Mutational analysis of a minibinder against a death-on-curing family toxin

The target is a type II toxin-antitoxin system death-on-curing family toxin from Corynebacterium.

Target sequence: MTVRLTVDHLILINNDLEDCRHQVTGRGDLEGALESVFATFGGQDLYPSLIAKAAALLEKIALIHGFFDGNKRTSWYAFVTFLDLNGINLCEESTGYQDDLVVNLVEKKISRDDVERWVEDNLVEPRKK

Starting binder sequence: SDEERELTKRIKVMLARLFYIDAPEEVKEDVKELIEMAENFKDEEDYEKLEKALEKLKEKYPDLDDENFRIIVRTFQSFLEYFQ

In silico complex, binder last:
């Protein structure tokens, strides 16, 4: 079964960040964002793979602005943690905060599909293209 | 619940591992030991061992000015607070 993160887990992540005011400003929004990653339409997952769900998680938490500070960093570490908890292992060198990738996603310069490809390219054992 | 505690443990350990990657080389062996203690964390004896190891880590590097090291220390402090 897929391991899911809760709002309390996001708060744990946010509370450890440096140079960050650790304050939840939209708990309901965070809860809704987390639930939407597992949404279905017509009995089918909106995000059909773990990697697609992770990319959705990254985008939704970064954009929903449910924390006073550190929304992008929180979304990144949640994303990497979600992948790891579900058996998808990134190369260690790639797990550090990817500021440009998250900023470009938030600014719509890249899509969730681009994030999914990034994950596939950065697995410990990269998938065939 | 026991499941929630285990998941929280895994999350905190993962955070420590993420910040360990870019930590100064001089602290990595010591930090790795704390990560392993947290991975195997079960009971009050483990709490006391980890607490003492964290104090020793802080005493060994009292003036180290590095963001990743500070985050790692905070992660273990919050780990101990959660499982207190």
């Amino acid at each position: 079964m897929t391991v899911r993160l809760t709002v309390d887990h996001l708060i744990l992540i946010n509370n450890d960040l440096e140079d960050c005011r650790h304050q939840v400003t939209g708990r309901g929004d965070l809860e809704g964002a987390l639930e939407s990653v597992f949404a279905t339409f017509g009995g089918q997952d909106l995000y059909p793979s773990l990697i697609a769900k992770a990319a959705a998680l990254l985008e939704k938490i970064a954009l929903i602005h449910g924390f006073f500070d550190g929304n992008k960093r929180t979304s990144w570490y949640a994303f990497v943690t979600f992948l790891d908890l579900n058996g998808i292992n990134l190369c260690e060198e790639s797990t550090g905060y990817q500021d440009d990738l998250v900023v470009n996603l938030v600014e719509k310069k890249i899509s969730r599909d681009d994030v999914e490809r990034w994950v596939e390219d950065n697995l410990v054992e990269p998938r065939k293209k | 619940s026991d499941e929630e505690r285990e998941l929280t443990k895994r999350i905190k350990v993962m955070l420590a591992r993420l910040f360990y990657i870019d930590a100064p080389e001089e602290v990595k062996e010591d930090v790795k030991e704390l990560i392993e203690m947290a991975e195997n964390f079960k009971d009050e004896e483990d709490y006391e061992k980890l607490e003492k190891a964290l104090e020793k880590l802080k005493e060994k590097y009292p003036d180290l000015d590095d963001e990743n090291f500070r985050i790692i220390v905070r992660t273990f402090q919050s780990f101990l607070e959660y499982f207190q």

All structures and binding effects are computational predictions, not experimental measurements.

1. With L7A+I11L installed, the binder is predicted to be far inferior to the starting design. In the parent sequence, L7 rests against target V3, H9 and L85, and I11 against target H9 and T81. The candidate has no reliable pose, so shortening one side chain and reshaping its helix 1 neighbor can only tentatively be read as a loss of hydrophobic fit.

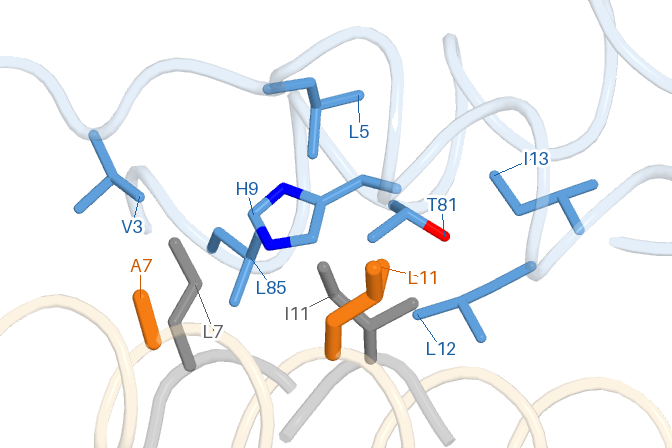
L7A+I11L near target V3, H9, T81 and L85, with old side chains gray, new ones orange and target residues blue. Throughout, dashed lines are the polar contacts of just the one model drawn; the discussion ignores those that don't recur across predictions.

2. For the M14I+E81D variant, we expect much stronger binding than the parent sequence's. I14 keeps methionine's contacts with target T81 and D84 and adds L85, while binder I11 also reaches target L85 and F19 reaches target D16. Binder position 81 has no persistent contact in either form, so the compact, branched isoleucine is the likelier cause. This candidate becomes the parent sequence.

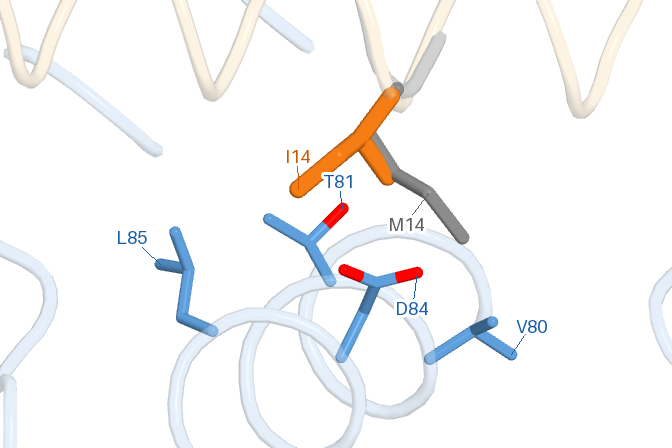
M14I beside target T81, D84 and L85.

3. I14M+T75V yields a far looser predicted binder. Restoring methionine removes the contacts of binder positions 11 and 14 with target L85, reinforcing the case for isoleucine. On helix 4, V75 still touches target D16 but cannot make threonine's hydrogen bond, which may also contribute.

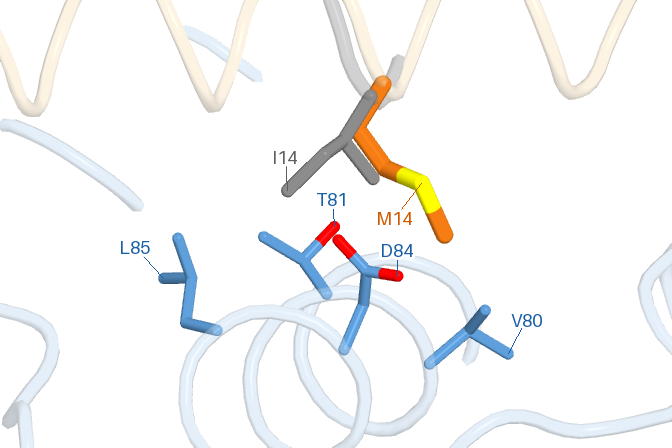
I14M beside target T81, D84 and L85.

4. With L18I+D22H installed, the binder is predicted to be superior. I18 meets the same target residues as leucine (Y77, V80 and T95), and binder L15 gains contact with Y77. Binder H22 only grazes target E93 and G96. Better hydrophobic fit or removal of an acid near E93 could explain the gain, and both mutations are carried forward.

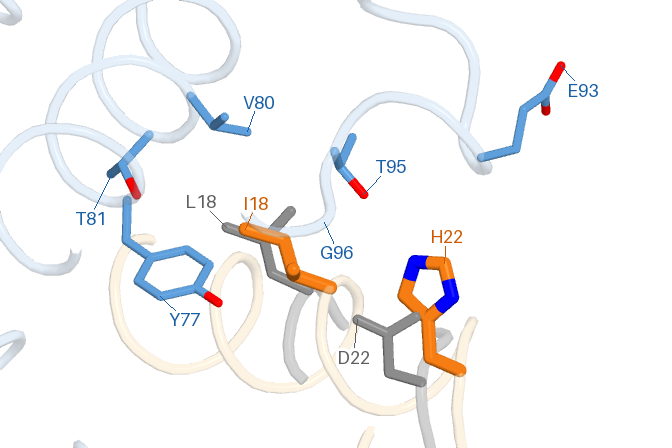
L18I+D22H near target Y77, V80, E93 and T95.

5. For T8D+R10T+I18F+R70K, we expect weaker binding than the parent sequence's. D8 gains a hydrogen bond to target H9, and the larger F18 additionally reaches target T81. However, T10 loses arginine's hydrogen bond to the target L85 backbone, and K70 loses the salt bridge to target E18. These losses may outweigh the gains.

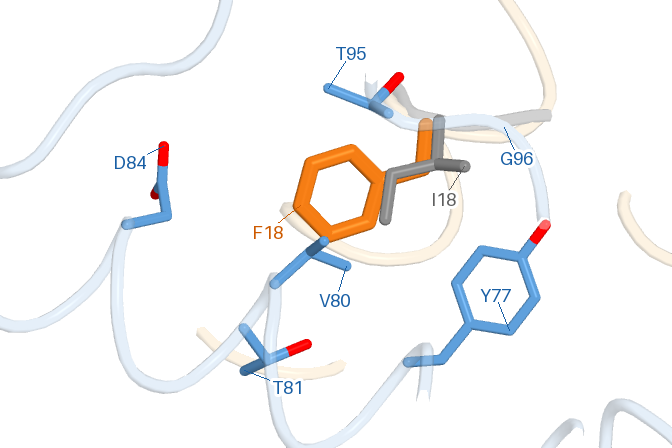
I18F among target Y77, V80, T81 and T95.

6. L7M+I71V yields a binder predicted to match the parent sequence, which is retained. Methionine, flexible and nonpolar, preserves leucine's contacts with target V3, H9 and L85. The shorter V71 largely withdraws from target E18, apparently at little cost.

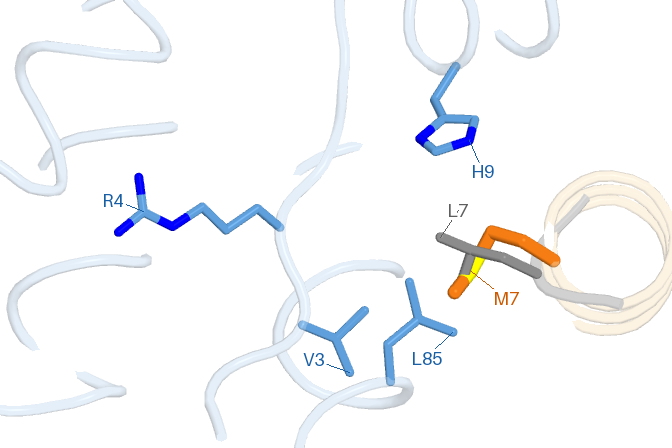
L7M beside target V3, H9 and L85.

7. With I14E+R74V installed, the binder is predicted to be far inferior. E14 gives up target T81 and L85 and places a negative charge near target D84, a probable source of repulsion. V74 still touches target D16 but loses arginine's hydrogen bond to that residue's backbone and its salt bridge to target E18.

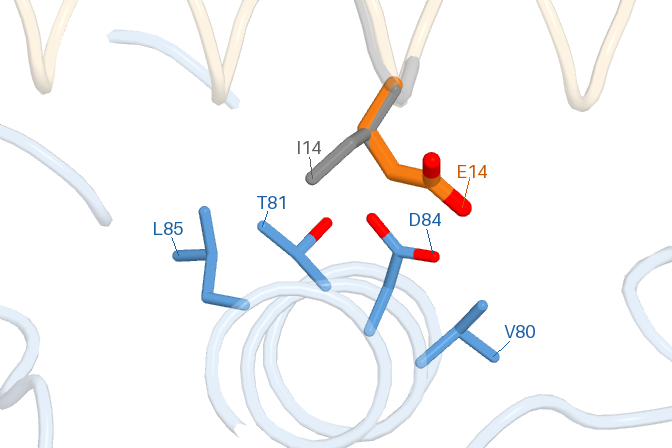
I14E beside target T81, D84 and L85.

8. For L7F+R10I+I14V+I21A, we expect much weaker binding. F7 and A21 keep their predecessors' partners, but I10 loses the backbone hydrogen bond to target L85 and the smaller V14 no longer reaches that residue. Binder I11 also leaves target T81 and L85. Looser packing around L85 is a plausible cause, although no single mutation is isolated.

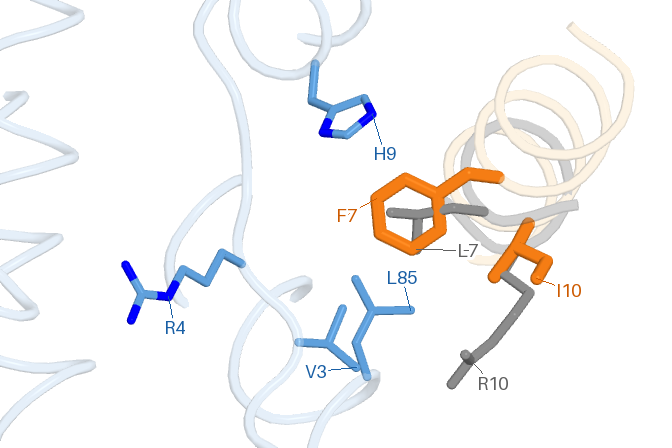
L7F+R10I near target V3, H9 and L85.

9. I11T+F19M yields a far looser predicted binder. I11 spans target L5, H9, T81 and L85, whereas the smaller, polar threonine meets only I13 and T81. Binder L7 and L15 also lose target V3 and I13, respectively. M19 retains phenylalanine's contact with target Y77, making position 11 the likelier source of the decline.

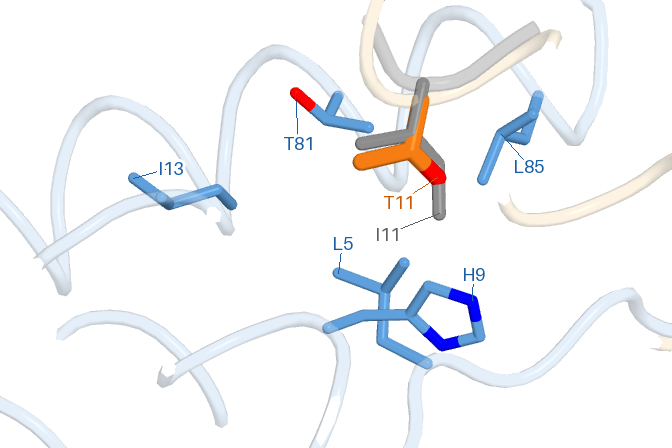
I11T among target L5, H9, I13, T81 and L85.

10. With L7K+R74M installed, the binder is predicted to be far inferior. K7 hydrogen-bonds to the target R4 backbone but loses target L85 and brings charge to a largely nonpolar patch. M74 merely brushes target N15 and D16, without arginine's hydrogen bond or salt bridge. Either change could be responsible.

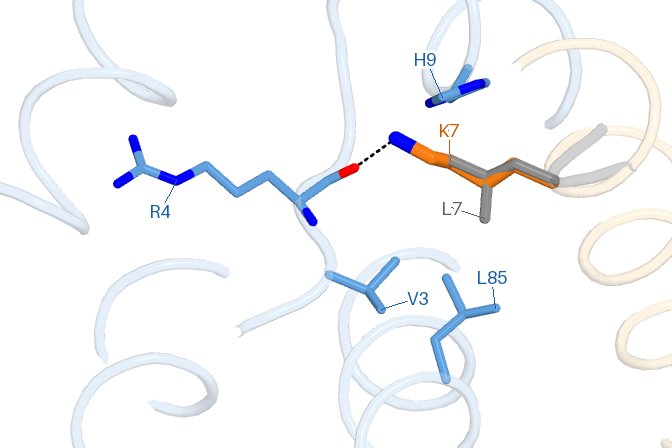
L7K beside target V3, R4, H9 and L85.

11. For H22K+R74L, we expect binding on par with that of the parent sequence, which stays in place. K22 has no lasting contact, but histidine's were already marginal. L74 gives up the hydrogen bond to target D16 and the salt bridge to target E18. Arginine therefore appears dispensable here, pointing to I14E and L7K as the main liabilities in candidates 7 and 10.

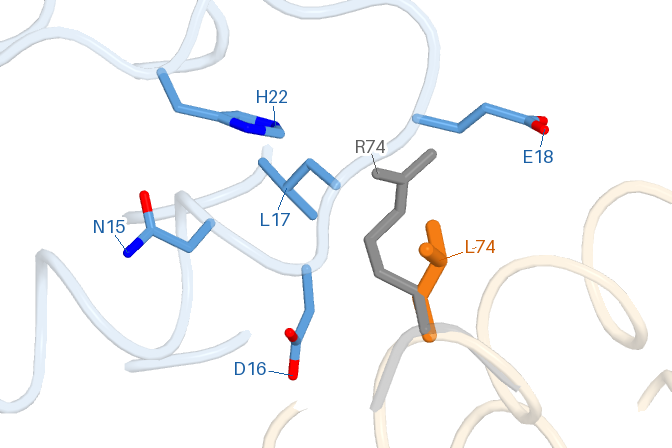
R74L near target N15, D16 and E18.

12. I14L+E67R yields a looser predicted binder. Leucine retains target D84 and L85 but loses T81, and binder R10 loses its hydrogen bond to the L85 backbone. R67 gains a salt bridge to target D19, yet the candidate still falls behind. Side-chain shape, beyond hydrophobicity alone, seems to matter at position 14.

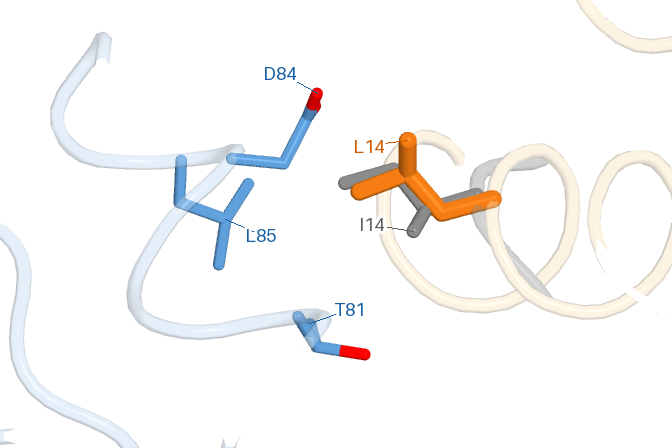
I14L beside target T81, D84 and L85.

13. With T8V+I21F+D63G+T75V installed, the binder is predicted to be superior. V8 turns a glancing contact with target L12 into nonpolar packing, and F21 extends from target E92 to E93. V75 trades its hydrogen bond with target D16 for simple contact, while loop position 63 stays clear of the target. Binder E4 gains a hydrogen bond to target H9, and R74 gains others to the target N15 and L17 backbones. Credit cannot be apportioned, but the tolerance of T75V further implicates I14M in candidate 3. All four mutations enter the parent sequence.

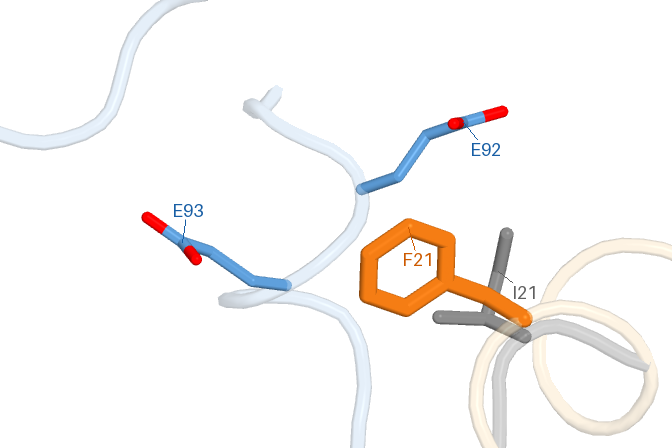
I21F beside target E92 and E93.

14. For L15M+I18H+F21Y+I71K, we expect much weaker binding. M15 keeps target I13 but exchanges Y77 for D16, while H18, Y21 and K71 retain the previous partners. The contacts explain little, although placing polar histidine against target Y77 and V80 may be costly.

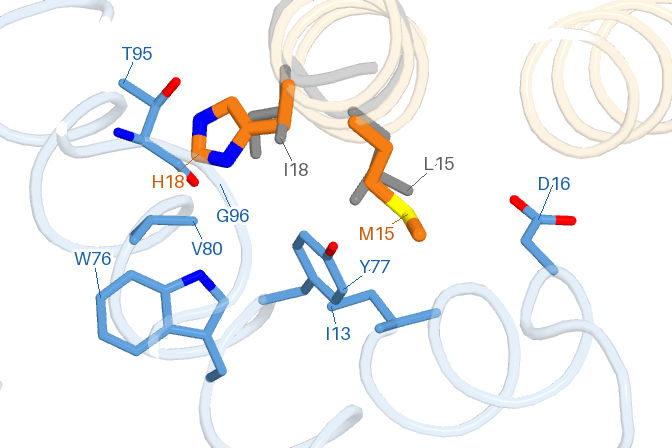
L15M+I18H near target I13, D16, Y77 and V80.

15. I71T+V75I yields a binder predicted to equal the parent sequence, and neither mutation is kept. T71 has only marginal contact with target E18, where isoleucine sat closely, and I75 meets target D16 as valine did. Together with candidate 6, this suggests that position 71 contributes little.

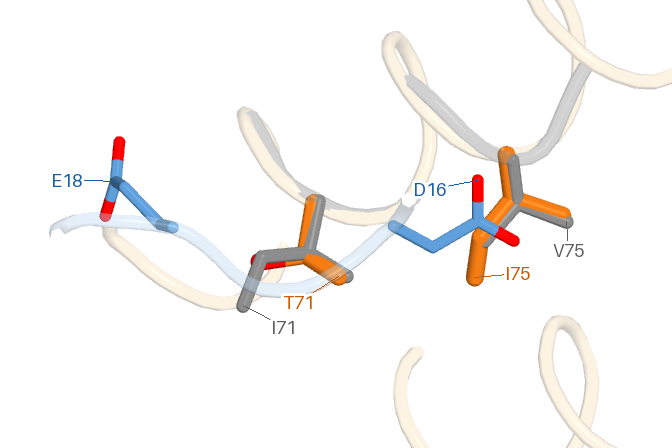
I71T+V75I near target D16 and E18.

16. With E4Q+I11T+R17H+F21A installed, the binder is predicted to be far inferior. Q4 loses the hydrogen bond to target H9, T11 loses H9 while keeping target T81, and A21 no longer reaches target E93. Binder position 17 makes no stable contact either way. I11T, shared with candidate 9, is the leading suspect.

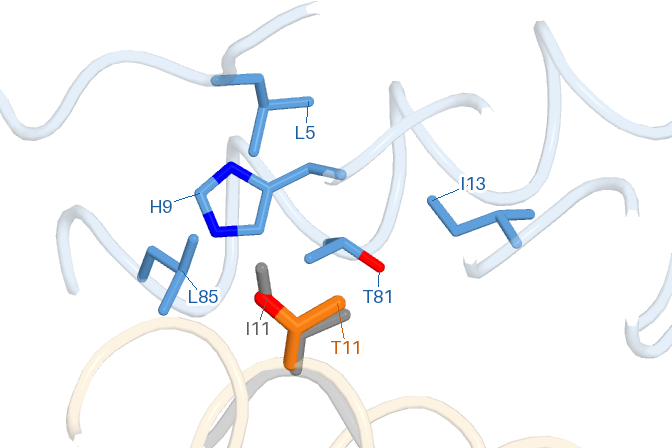
I11T among target H9, I13, T81 and L85.

17. For K12Y+V75I, we expect binding on par with the parent sequence's, so the parent is unchanged. Y12 keeps lysine's contact with target L12 but forfeits the salt bridge to target D16, which I75 continues to touch. That charge pair appears nonessential.

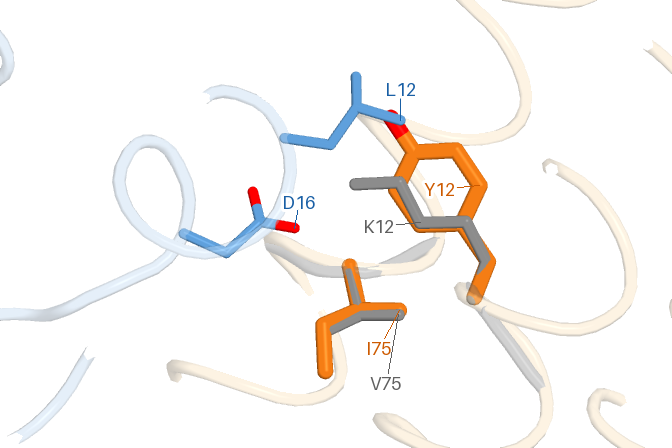
K12Y+V75I near target L12 and D16.

18. L7E+I11T yields a far looser predicted binder. E7 loses target V3 and L85, and both new residues only skim the surface around target H9. Hydrogen bonds from binder E4, R10 and R74 also disappear. Replacing both hydrophobic side chains with polar ones probably unseats this end of helix 1.

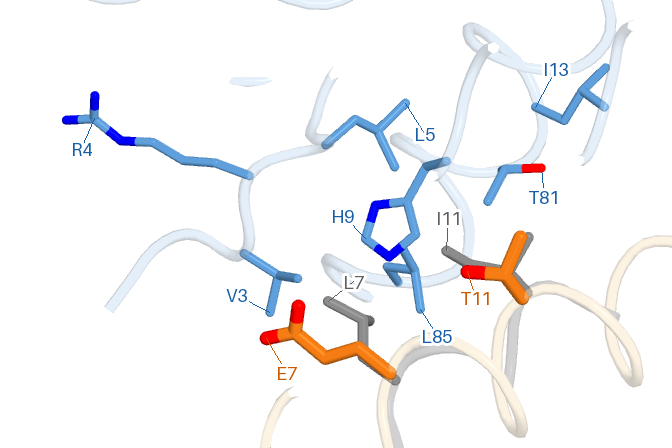
L7E+I11T near target V3, H9, T81 and L85.

19. With E4N+F21N installed, the binder is predicted to be equivalent to the parent sequence, which is retained. N4 preserves the hydrogen bond to target H9, and N21 keeps target E92 while losing E93. An aromatic ring thus seems unnecessary at position 21.

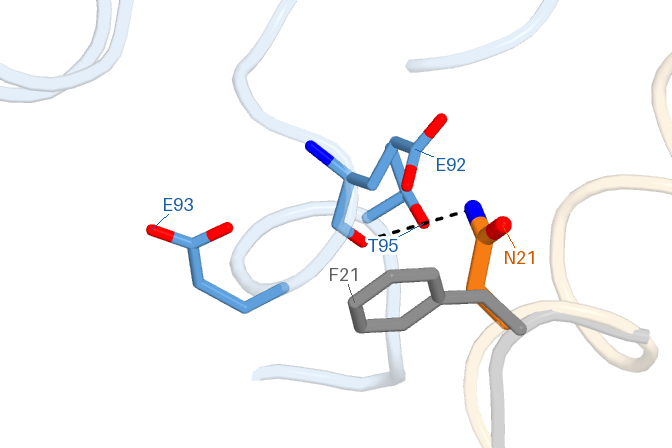
F21N beside target E92 and E93.

The best design is candidate 13, which differs from the start by T8V+M14I+L18I+I21F+D22H+D63G+T75V+E81D. It is predicted to bind far better than the starting design, and its interface is modelled with confidence.

Final binder sequence: SDEERELVKRIKVILARIFYFHAPEEVKEDVKELIEMAENFKDEEDYEKLEKALEKLKEKYPGLDDENFRIIVRVFQSFLDYFQ

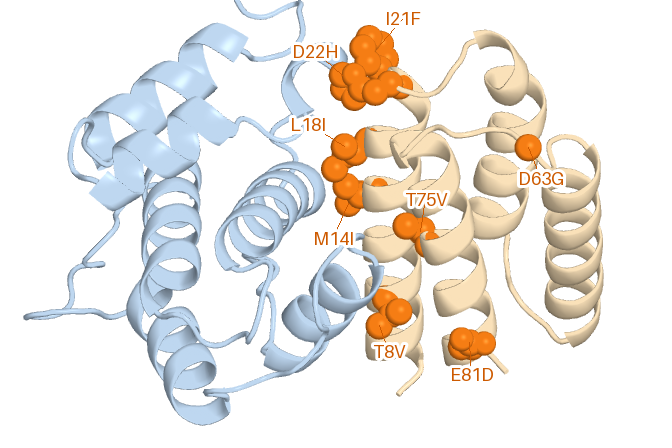
The final complex, with the target pale blue, the binder pale orange and side chains that differ from the start as orange spheres.

For this target, the predictions favor a row of aliphatic side chains along binder helix 1. Position 7 suits leucine or methionine against target V3, H9 and L85. Isoleucine is favored at position 11 against target H9 and T81, at position 14 against T81, D84 and L85, and at position 18 against Y77, V80 and T95. Binder L15 extends this surface to target I13 and Y77, V8 covers target L12, and R10 hydrogen-bonds to the target L85 backbone.

Helix 4 faces the acidic target residues D16 and E18. Binder R70 and S78 supply a salt bridge and a hydrogen bond there, though neither is tested alone. Binder positions 71, 74 and 75 tolerate some substitution, as do 4, 12, 21 and 22 on helix 1.

The predictions argue against charged or small residues at binder position 7, threonine at 11, an acid at 14 beside target D84, and aromatic rings at 18. Even conservative replacements for I11 and I14 appear only in candidates with weaker predicted binding. Because the mutations come in groups, these preferences are inferences, but they consistently favor preserving the hydrophobic fit of helix 1 over adding polar contacts at its expense.